The target was a VOC family protein from Runella.

Target sequence: MIQLTPYLNFEGNCREAMLYYQQCLGGELRLQPVAESPMSAQMPAEVGNQILHAVLEKEGKILLLASDMLGNKRVGGNSITLSIYFQQLNETQVAFEKLAQNGVVTQPLHQTFWGATLGMLTDKFGNHWIFHFSKHPNS

Starting minibinder sequence: MSIPERIRADPDPSEEYLESLVEELVRKGESDNYRISVMKLLQDLFPGKTKNIIQKQIEKNKQ

Structure prediction before any mutation:
């Protein structure tokens, strides 16, 4: 079975971003700073607090992978939008409100003509999201 | 022509026409992914008109 997982790149703020995503989406977060890795001997001390590897996991599944780019330039864009599907309306509403803070809401969370709940935003880190909830998914 | 094809064929459609296309999504056993793709396409191509359509739906849902 093939699995696909978003890997998010950050320019020094991976810890902040992944803690925020945990706050918004829930789940268990694991962070490995450069200083706490075998790579620390090969890296300047200034990057020790940067994140070599981060994993946000929920209900036995990895939702997001991430790292800091360790001095490399991050280029934001619009080529990827993350589509997240919720099983509960209240969870959808709470997560959307939190993730939208200091970002840009491009489609407000709303009930569609076909009875789903849909919203779109760009978060404060420049990542793009579609939020979706339906009582009867795939129909 | 599919709904995405019709959206792409008109560079300056009316809001009423776009709203009619969104309403067509109700009638079919279309997947959630297809319906989402239509709303994403509308947002990308016609963000102002899409905002107005969504705002009308939000106000209607406040009943």
């Amino acid at each position: 079975m093939i699995q696909l997982t978003p890997y998010l790149n950050f320019e020094g703020n991976c810890r902040e971003a992944m803690l925020y995503y945990q706050q918004c989406l829930g789940g268990e977060l694991r962070l490995q700073p450069v200083a706490e890795s075998p790579m620390s001997a090969q890296m300047p001390a200034e990057v020790g607090n940067q994140i070599l590897h981060a994993v946000l996991e929920k209900e036995g599944k990895i939702l997001l992978l991430a790292s800091d780019m360790l001095g490399n330039k991050r280029v934001g864009g619009n080529s990827i939008t993350l589509s997240i599907y919720f099983q509960q309306l209240n969870e959808t509403q709470v997560a959307f409100e939190k993730l939208a803070q200091n970002g840009v809401v491009t489609q407000p969370l709303h009930q569609t003509f076909w009875g789903a709940t849909l919203g779109m935003l760009t978060d404060k880190f420049g990542n793009h999201w579609i939020f979706h909830f339906s009582k009867h998914p795939n129909s | 022509m599919s709904i995405p094809e019709r959206i792409r064929a008109d560079p300056d459609p009316s809001e009423e026409y776009l709203e009619s296309l969104v309403e067509e999504l109700v009638r079919k056993g279309e997947s959630d992914n297809y319906r989402i793709s239509v709303m994403k396409l509308l947002q990308d191509l016609f963000p102002g008109k899409t905002k107005n359509i969504i705002q009308k739906q939000i106000e209607k849902n406040k009943q």

Every structure and every effect on binding described here was computed rather than measured.

## Mutant 1: V22L and I54V

Together, V22L in binder helix 2 and I54V in helix 4 were predicted to strengthen binding over the starting design. Both positions kept their partners: L22 lay against target F113, and V54 against target Q107, P108 and H110. Binder I36 gained target L118, while binder M39 lost a backbone hydrogen bond to Q107. The resized hydrophobic side chains may have fitted better, though neither could be credited alone. Both were carried forward.

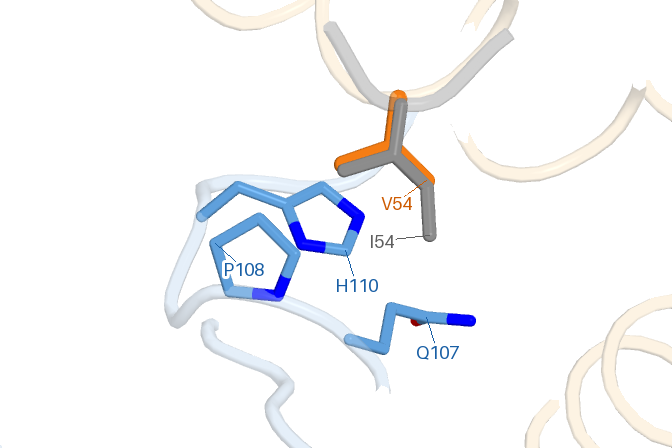
I54V beside target Q107, P108 and H110, with the old side chain gray, the new one orange and target residues blue. The close-ups each come from a single predicted structure, whose polar contacts are dashed; only those that persist from model to model count as bonds in the text.

## Mutant 2: V26Q

With V26Q in helix 2, the modelled interface improved. Like valine, glutamine rested on target F113 and W114, and now binder E19 also reached F113 and binder L22 reached W114. A flexible side chain with a polar tip may have let the helix settle more comfortably against these rings. The mutation was kept.

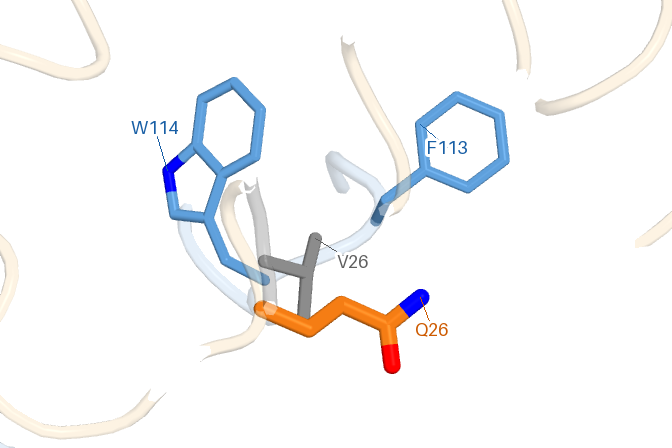
V26Q next to target F113 and W114.

## Mutant 3: R35A

R35A in helix 3 was predicted to be severely damaging. Alanine still touched target W114, but binder L25 lost its contact with that ring. Arginine's long side chain probably covered the tryptophan in a way a methyl group could not. Mutant 2 remained the best design so far.

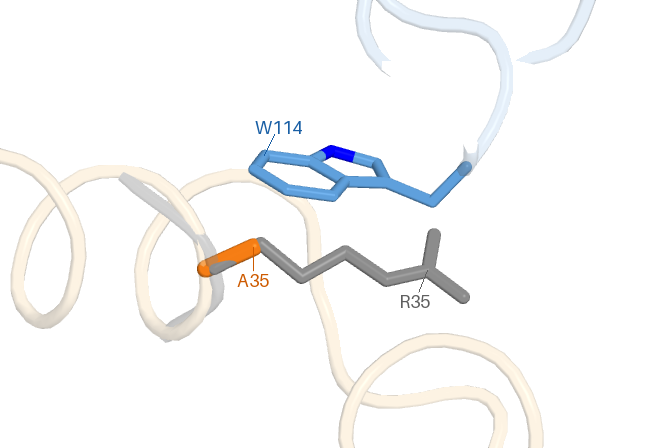
R35A beside target W114.

## Mutant 4: Q43H and T50F

Pairing Q43H in helix 3 with T50F in helix 4 gave much lower predicted affinity, and neither was kept. Binder Q43 had hydrogen-bonded to target Q107 and the backbone of T106, whereas histidine only leaned on target T106 and M120. F50 pressed against Q107, which threonine had just grazed, and binder M39 lost Q107 and M120. Either the missing hydrogen bonds or crowding by the phenyl ring could have been responsible.

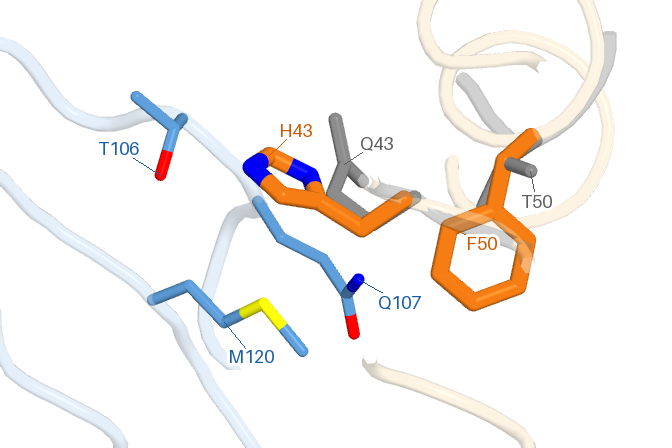
Q43H and T50F with target T106, Q107 and M120.

## Mutant 5: Q26L

Q26L in helix 2 underperformed badly in silico and was dropped. Glutamine had contacted target F113 and W114, but the leucine mutant could not be placed reliably on the target. Leucine ordinarily suits aromatic neighbours, and there were no trustworthy contacts to explain the result.

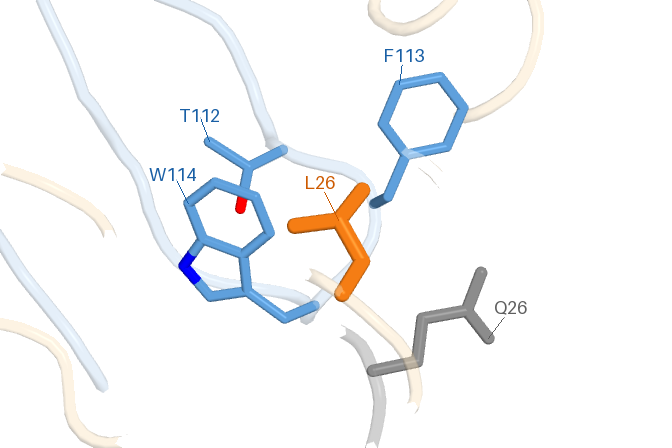
Q26L laid onto the earlier design's pose, near target T112, F113 and W114.

## Mutant 6: E23K and S31K

E23K in helix 2 and S31K in the following loop were jointly predicted to be advantageous. Binder position 23 stayed on target F113, position 31 moved from target S139 to N138, and the backbone of binder G29 gained a hydrogen bond to N138. Firmer loop anchoring or the more positive charge may have helped, but the two lysines were not separated. This became the best design so far.

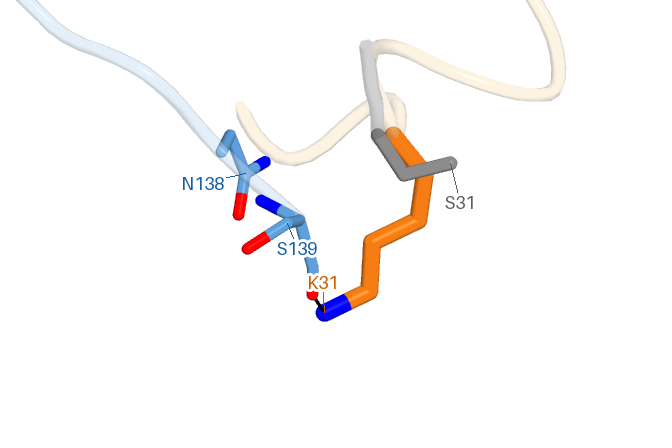
S31K alongside target N138 and S139.

## Mutant 7: D32H and R35V

The helix 3 pair D32H and R35V was predicted to weaken binding greatly and was not adopted. Binder D32 had nestled against target H132, P137 and N138, hydrogen-bonding to the N138 backbone, while binder R35 lay on target W114. No dependable pose emerged for the mutant, perhaps because two neighbouring anchors were disturbed at once.

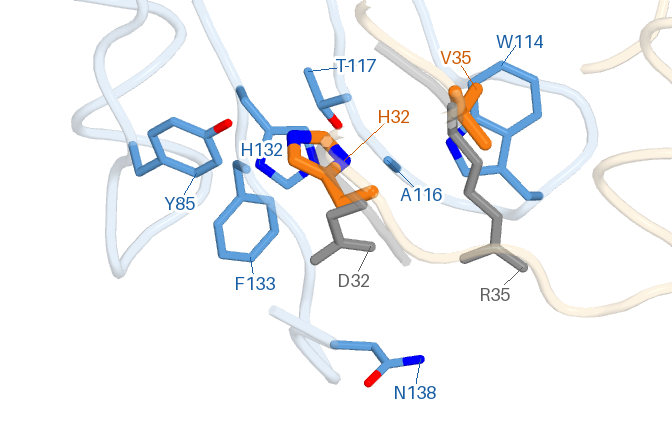
D32H and R35V superposed on the earlier design's pose, with target residues including W114, H132 and N138.

## Mutant 8: M39N and I53Y

Predicted affinity was far lower with M39N in helix 3 and I53Y in helix 4, so both were discarded. Binder M39 had sat among target Q107, L118 and M120, whereas binder I53 only brushed target F113. The mutant's placement was uncertain. Short, polar asparagine seemed a poor match for that largely hydrophobic patch, though the tyrosine may also have contributed.

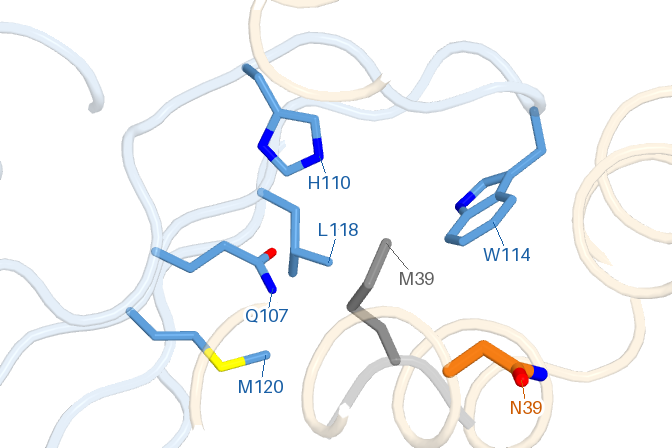
M39N laid onto the earlier design's pose, among target Q107, H110, W114, L118 and M120.

## Mutant 9: D32Q and M39I

The modelled interface deteriorated sharply with D32Q and M39I, both in helix 3. The binder took a different pose: Q32 hydrogen-bonded to the backbone of target D68 and touched L70, while I39 met the target's P38, M39 and L52. Both had left their former partners, suggesting that the pair no longer supported the original arrangement. Neither was retained.

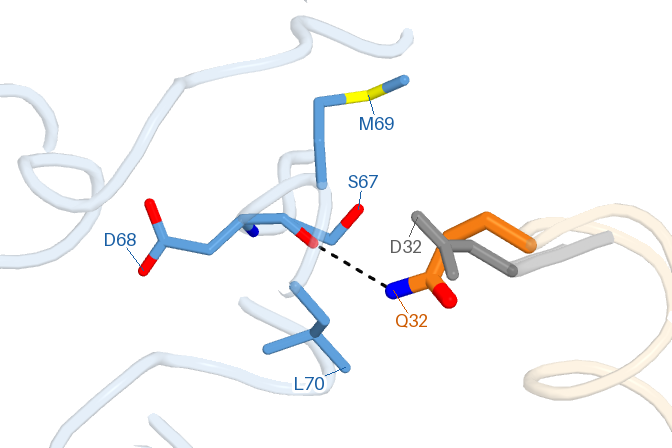
D32Q near target S67, D68, M69 and L70, with the old binder laid onto the new pose.

## Mutant 10: L25Y and K31V

L25Y in helix 2, combined with K31V in the loop, was predicted to be highly damaging. Binder L25 had touched target W114 and binder K31 target N138, but neither replacement held a consistent contact. Binder L22 also lost W114, and binder G29 its hydrogen bond to N138. Loosening at either site could have explained the decline, and the pair was set aside.

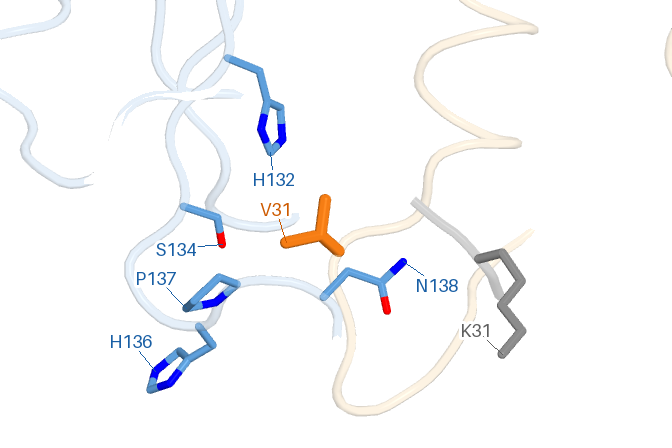
K31V near target H132, P137 and N138, with the old binder superposed on the new pose.

## Mutant 11: K31D

The loop mutation K31D was predicted to weaken binding. Aspartate hardly reached target N138, lysine's former partner, and the backbones of binder G29, E30 and D32 lost their hydrogen bonds to it. Lysine therefore appeared to help position the whole loop, whereas another acid between E30 and D32 may have distorted it. K31 stayed.

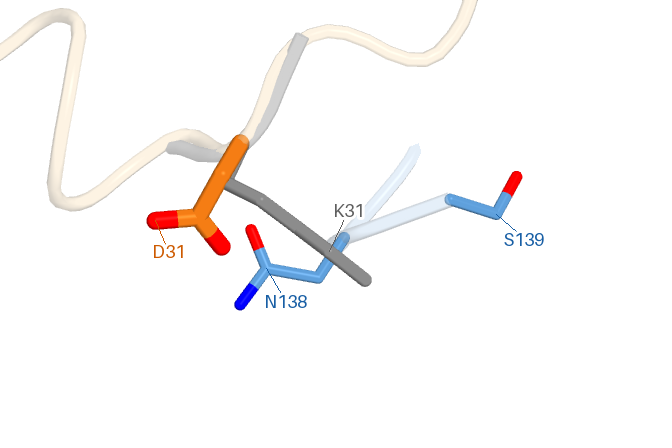
K31D beside target N138 and S139.

## Mutant 12: M39F

M39F in helix 3 greatly underperformed the best design so far in silico. Phenylalanine kept target Q107 and L118 but exchanged M120 for W114. Binder K40 also lost target M120, and binder Q43 lost its hydrogen bond to the target T106 backbone. Hydrophobicity alone seemed insufficient here, and methionine, whose flexible chain probably fitted the patch better, was retained.

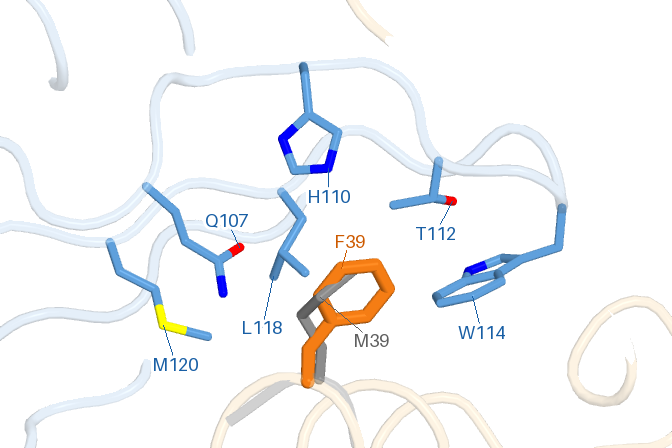
M39F among target residues including Q107, W114, L118 and M120.

## Mutant 13: R35Y

Predicted affinity was lower with R35Y in helix 3. Where arginine had contacted only target W114, tyrosine added H110, T112 and L118, with a hydrogen bond to H110. However, binder L22 lost target W114, binder Q26 shifted from target F113 to W114, and binder G29 lost its bond to target N138. The rearrangement apparently cost more than the new contacts returned, so R35 was kept.

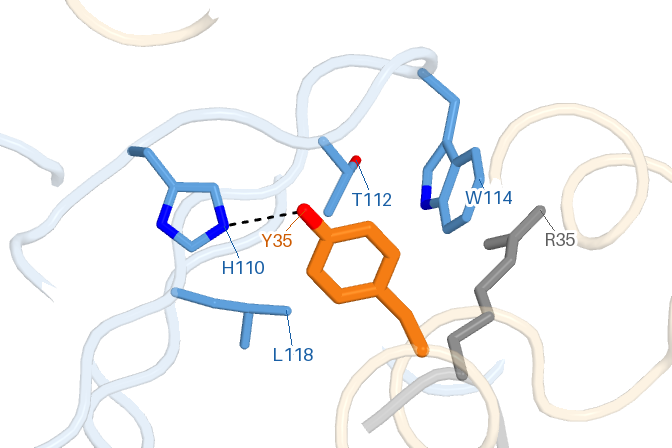
R35Y with target H110, T112, W114 and L118.

## Mutant 14: V54L and N61T

With V54L and N61T in helix 4, the modelled interface deteriorated severely. Leucine kept target Q107 and H110 but lost P108. Threonine only skimmed target Q111, whose backbone had hydrogen-bonded to binder N61. Losing either valine's beta-branched shape or asparagine's amide may have mattered, and neither mutation went forward.

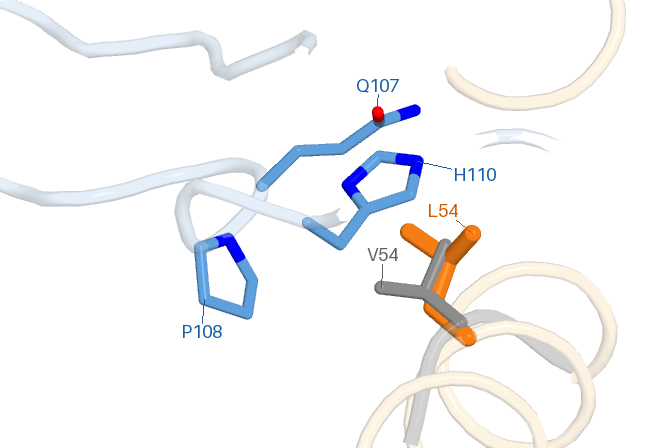
V54L next to target Q107, P108 and H110.

## Mutant 15: E19A and Q26W

The helix 2 mutations E19A and Q26W were predicted to be damaging and were not kept. Alanine gave up glutamate's contact with target F113. Tryptophan spanned target F113 and W114, where glutamine in the best design so far touched only F113, but binder L22 lost W114. The large ring may have displaced its neighbour, although its effect could not be separated from that of E19A.

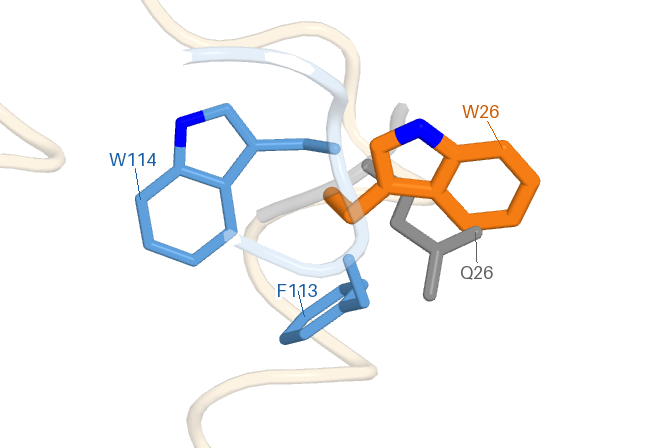
Q26W against target F113 and W114.

## Mutant 16: D32E and R35M

D32E with R35M in helix 3 was predicted to weaken binding by a wide margin. Glutamate kept a backbone hydrogen bond to target N138 but left H132 and P137 for A116 and S134. Methionine stayed on target W114, yet binder L22 and L25 both lost that ring. Preserving the charge at position 32 and a long chain at 35 was apparently not enough, and both mutations were dropped.

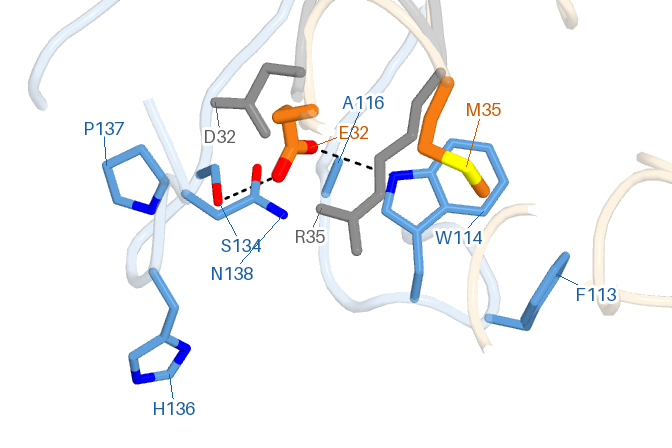
D32E and R35M with target residues including W114, A116, S134, P137 and N138.

## Mutant 17: Q26V and N61K

Combining Q26V in helix 2 with N61K in helix 4 gave far lower predicted affinity. Valine touched target F113 and W114, but binder E19 lost F113, reversing a gain seen in mutant 2. Lysine formed no lasting contact to replace asparagine's hydrogen bond to the target Q111 backbone. Both changes plausibly contributed, and neither was adopted.

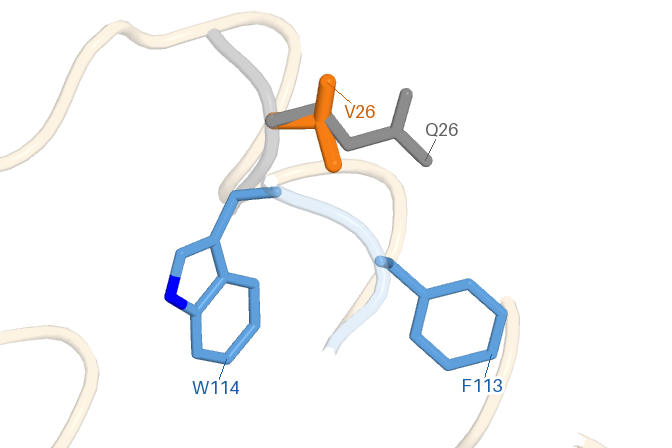
Q26V beside target F113 and W114.

## Mutant 18: E30Y and V54I

E30Y in the loop and V54I in helix 4 together underperformed in silico and were discarded. Isoleucine kept valine's target partners Q107, P108 and H110. Binder positions 29 and 30 lost their backbone hydrogen bonds to target N138, and binder K40 lost target T81 and I130. A looser loop was one possible cause, but the extra bulk at position 54 could not be excluded.

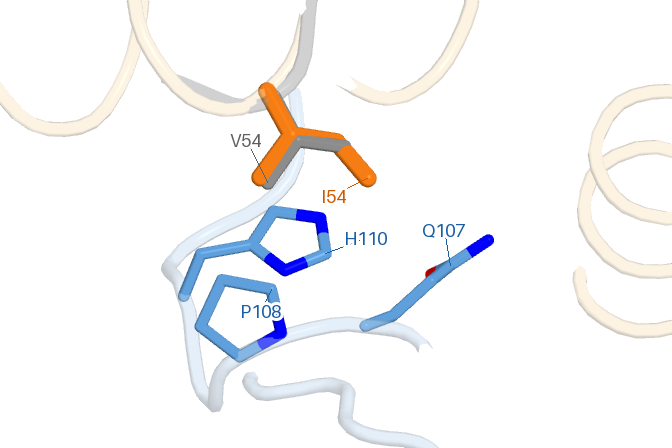
V54I alongside target Q107, P108 and H110.

## Mutant 19: E19N and Q26Y

The modelled interface deteriorated with E19N and Q26Y in helix 2. Asparagine did not maintain glutamate's contact with target F113. Tyrosine covered target F113 and W114, while binder L22 and L25 both lost W114. As in mutant 15, an aromatic residue may have competed with its neighbours, though position 19 again changed alongside it. Neither mutation was kept.

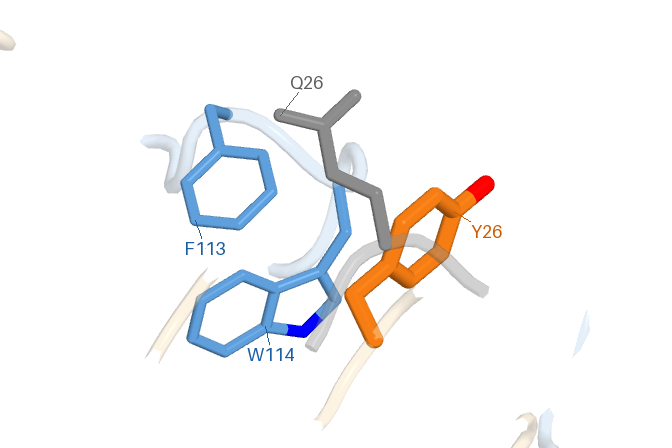
Q26Y next to target F113 and W114.

## Final design and target preferences

Mutant 6 was the best design overall. It carried V22L, E23K, V26Q, S31K and I54V, had a confidently modelled interface, and was predicted to bind far more strongly than the starting design.

Final sequence: MSIPERIRADPDPSEEYLESLLKELQRKGEKDNYRISVMKLLQDLFPGKTKNIVQKQIEKNKQ

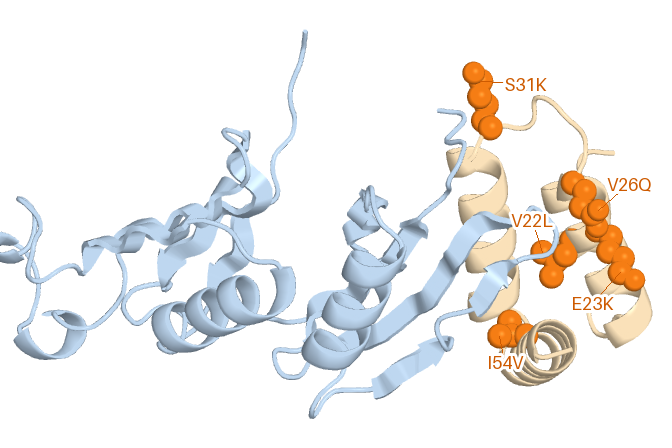
The whole final complex, with the target pale blue, the binder pale orange and side chains that differ from the start as orange spheres.

Around target F113 and W114, the predictions favored a cradle of non-aromatic binder side chains: leucines at 22 and 25, glutamine at 26 and arginine at 35, with E19 and K23 also lying against F113. Single mutations supported Q26 over valine or leucine, and R35 over alanine or tyrosine. Near target N138, the preferred arrangement was lysine at binder position 31 and a short aspartate at 32, with the adjoining loop backbone placed for hydrogen bonding.

Across the target's strands, the models favored a flexible methionine at binder position 39, against target L118 and M120. They also favored hydrogen-bonding amides at 43 and 61 and a compact valine at 54, although that evidence, like that for positions 19, 22, 23, 25 and 32, came only from paired mutations. Binder N33, I36, K40, Q57 and I58 contributed contacts but were never varied.

The predictions argued against an acid at binder position 31, truncation at 35, and aromatic rings at 35 or 39, and less directly against rings at 25, 26 or 30. Larger side chains often gained contacts of their own while their neighbours lost theirs, so the computed advantage lay with residues that let the aromatic cradle, the loop and helix 3 all meet the target together.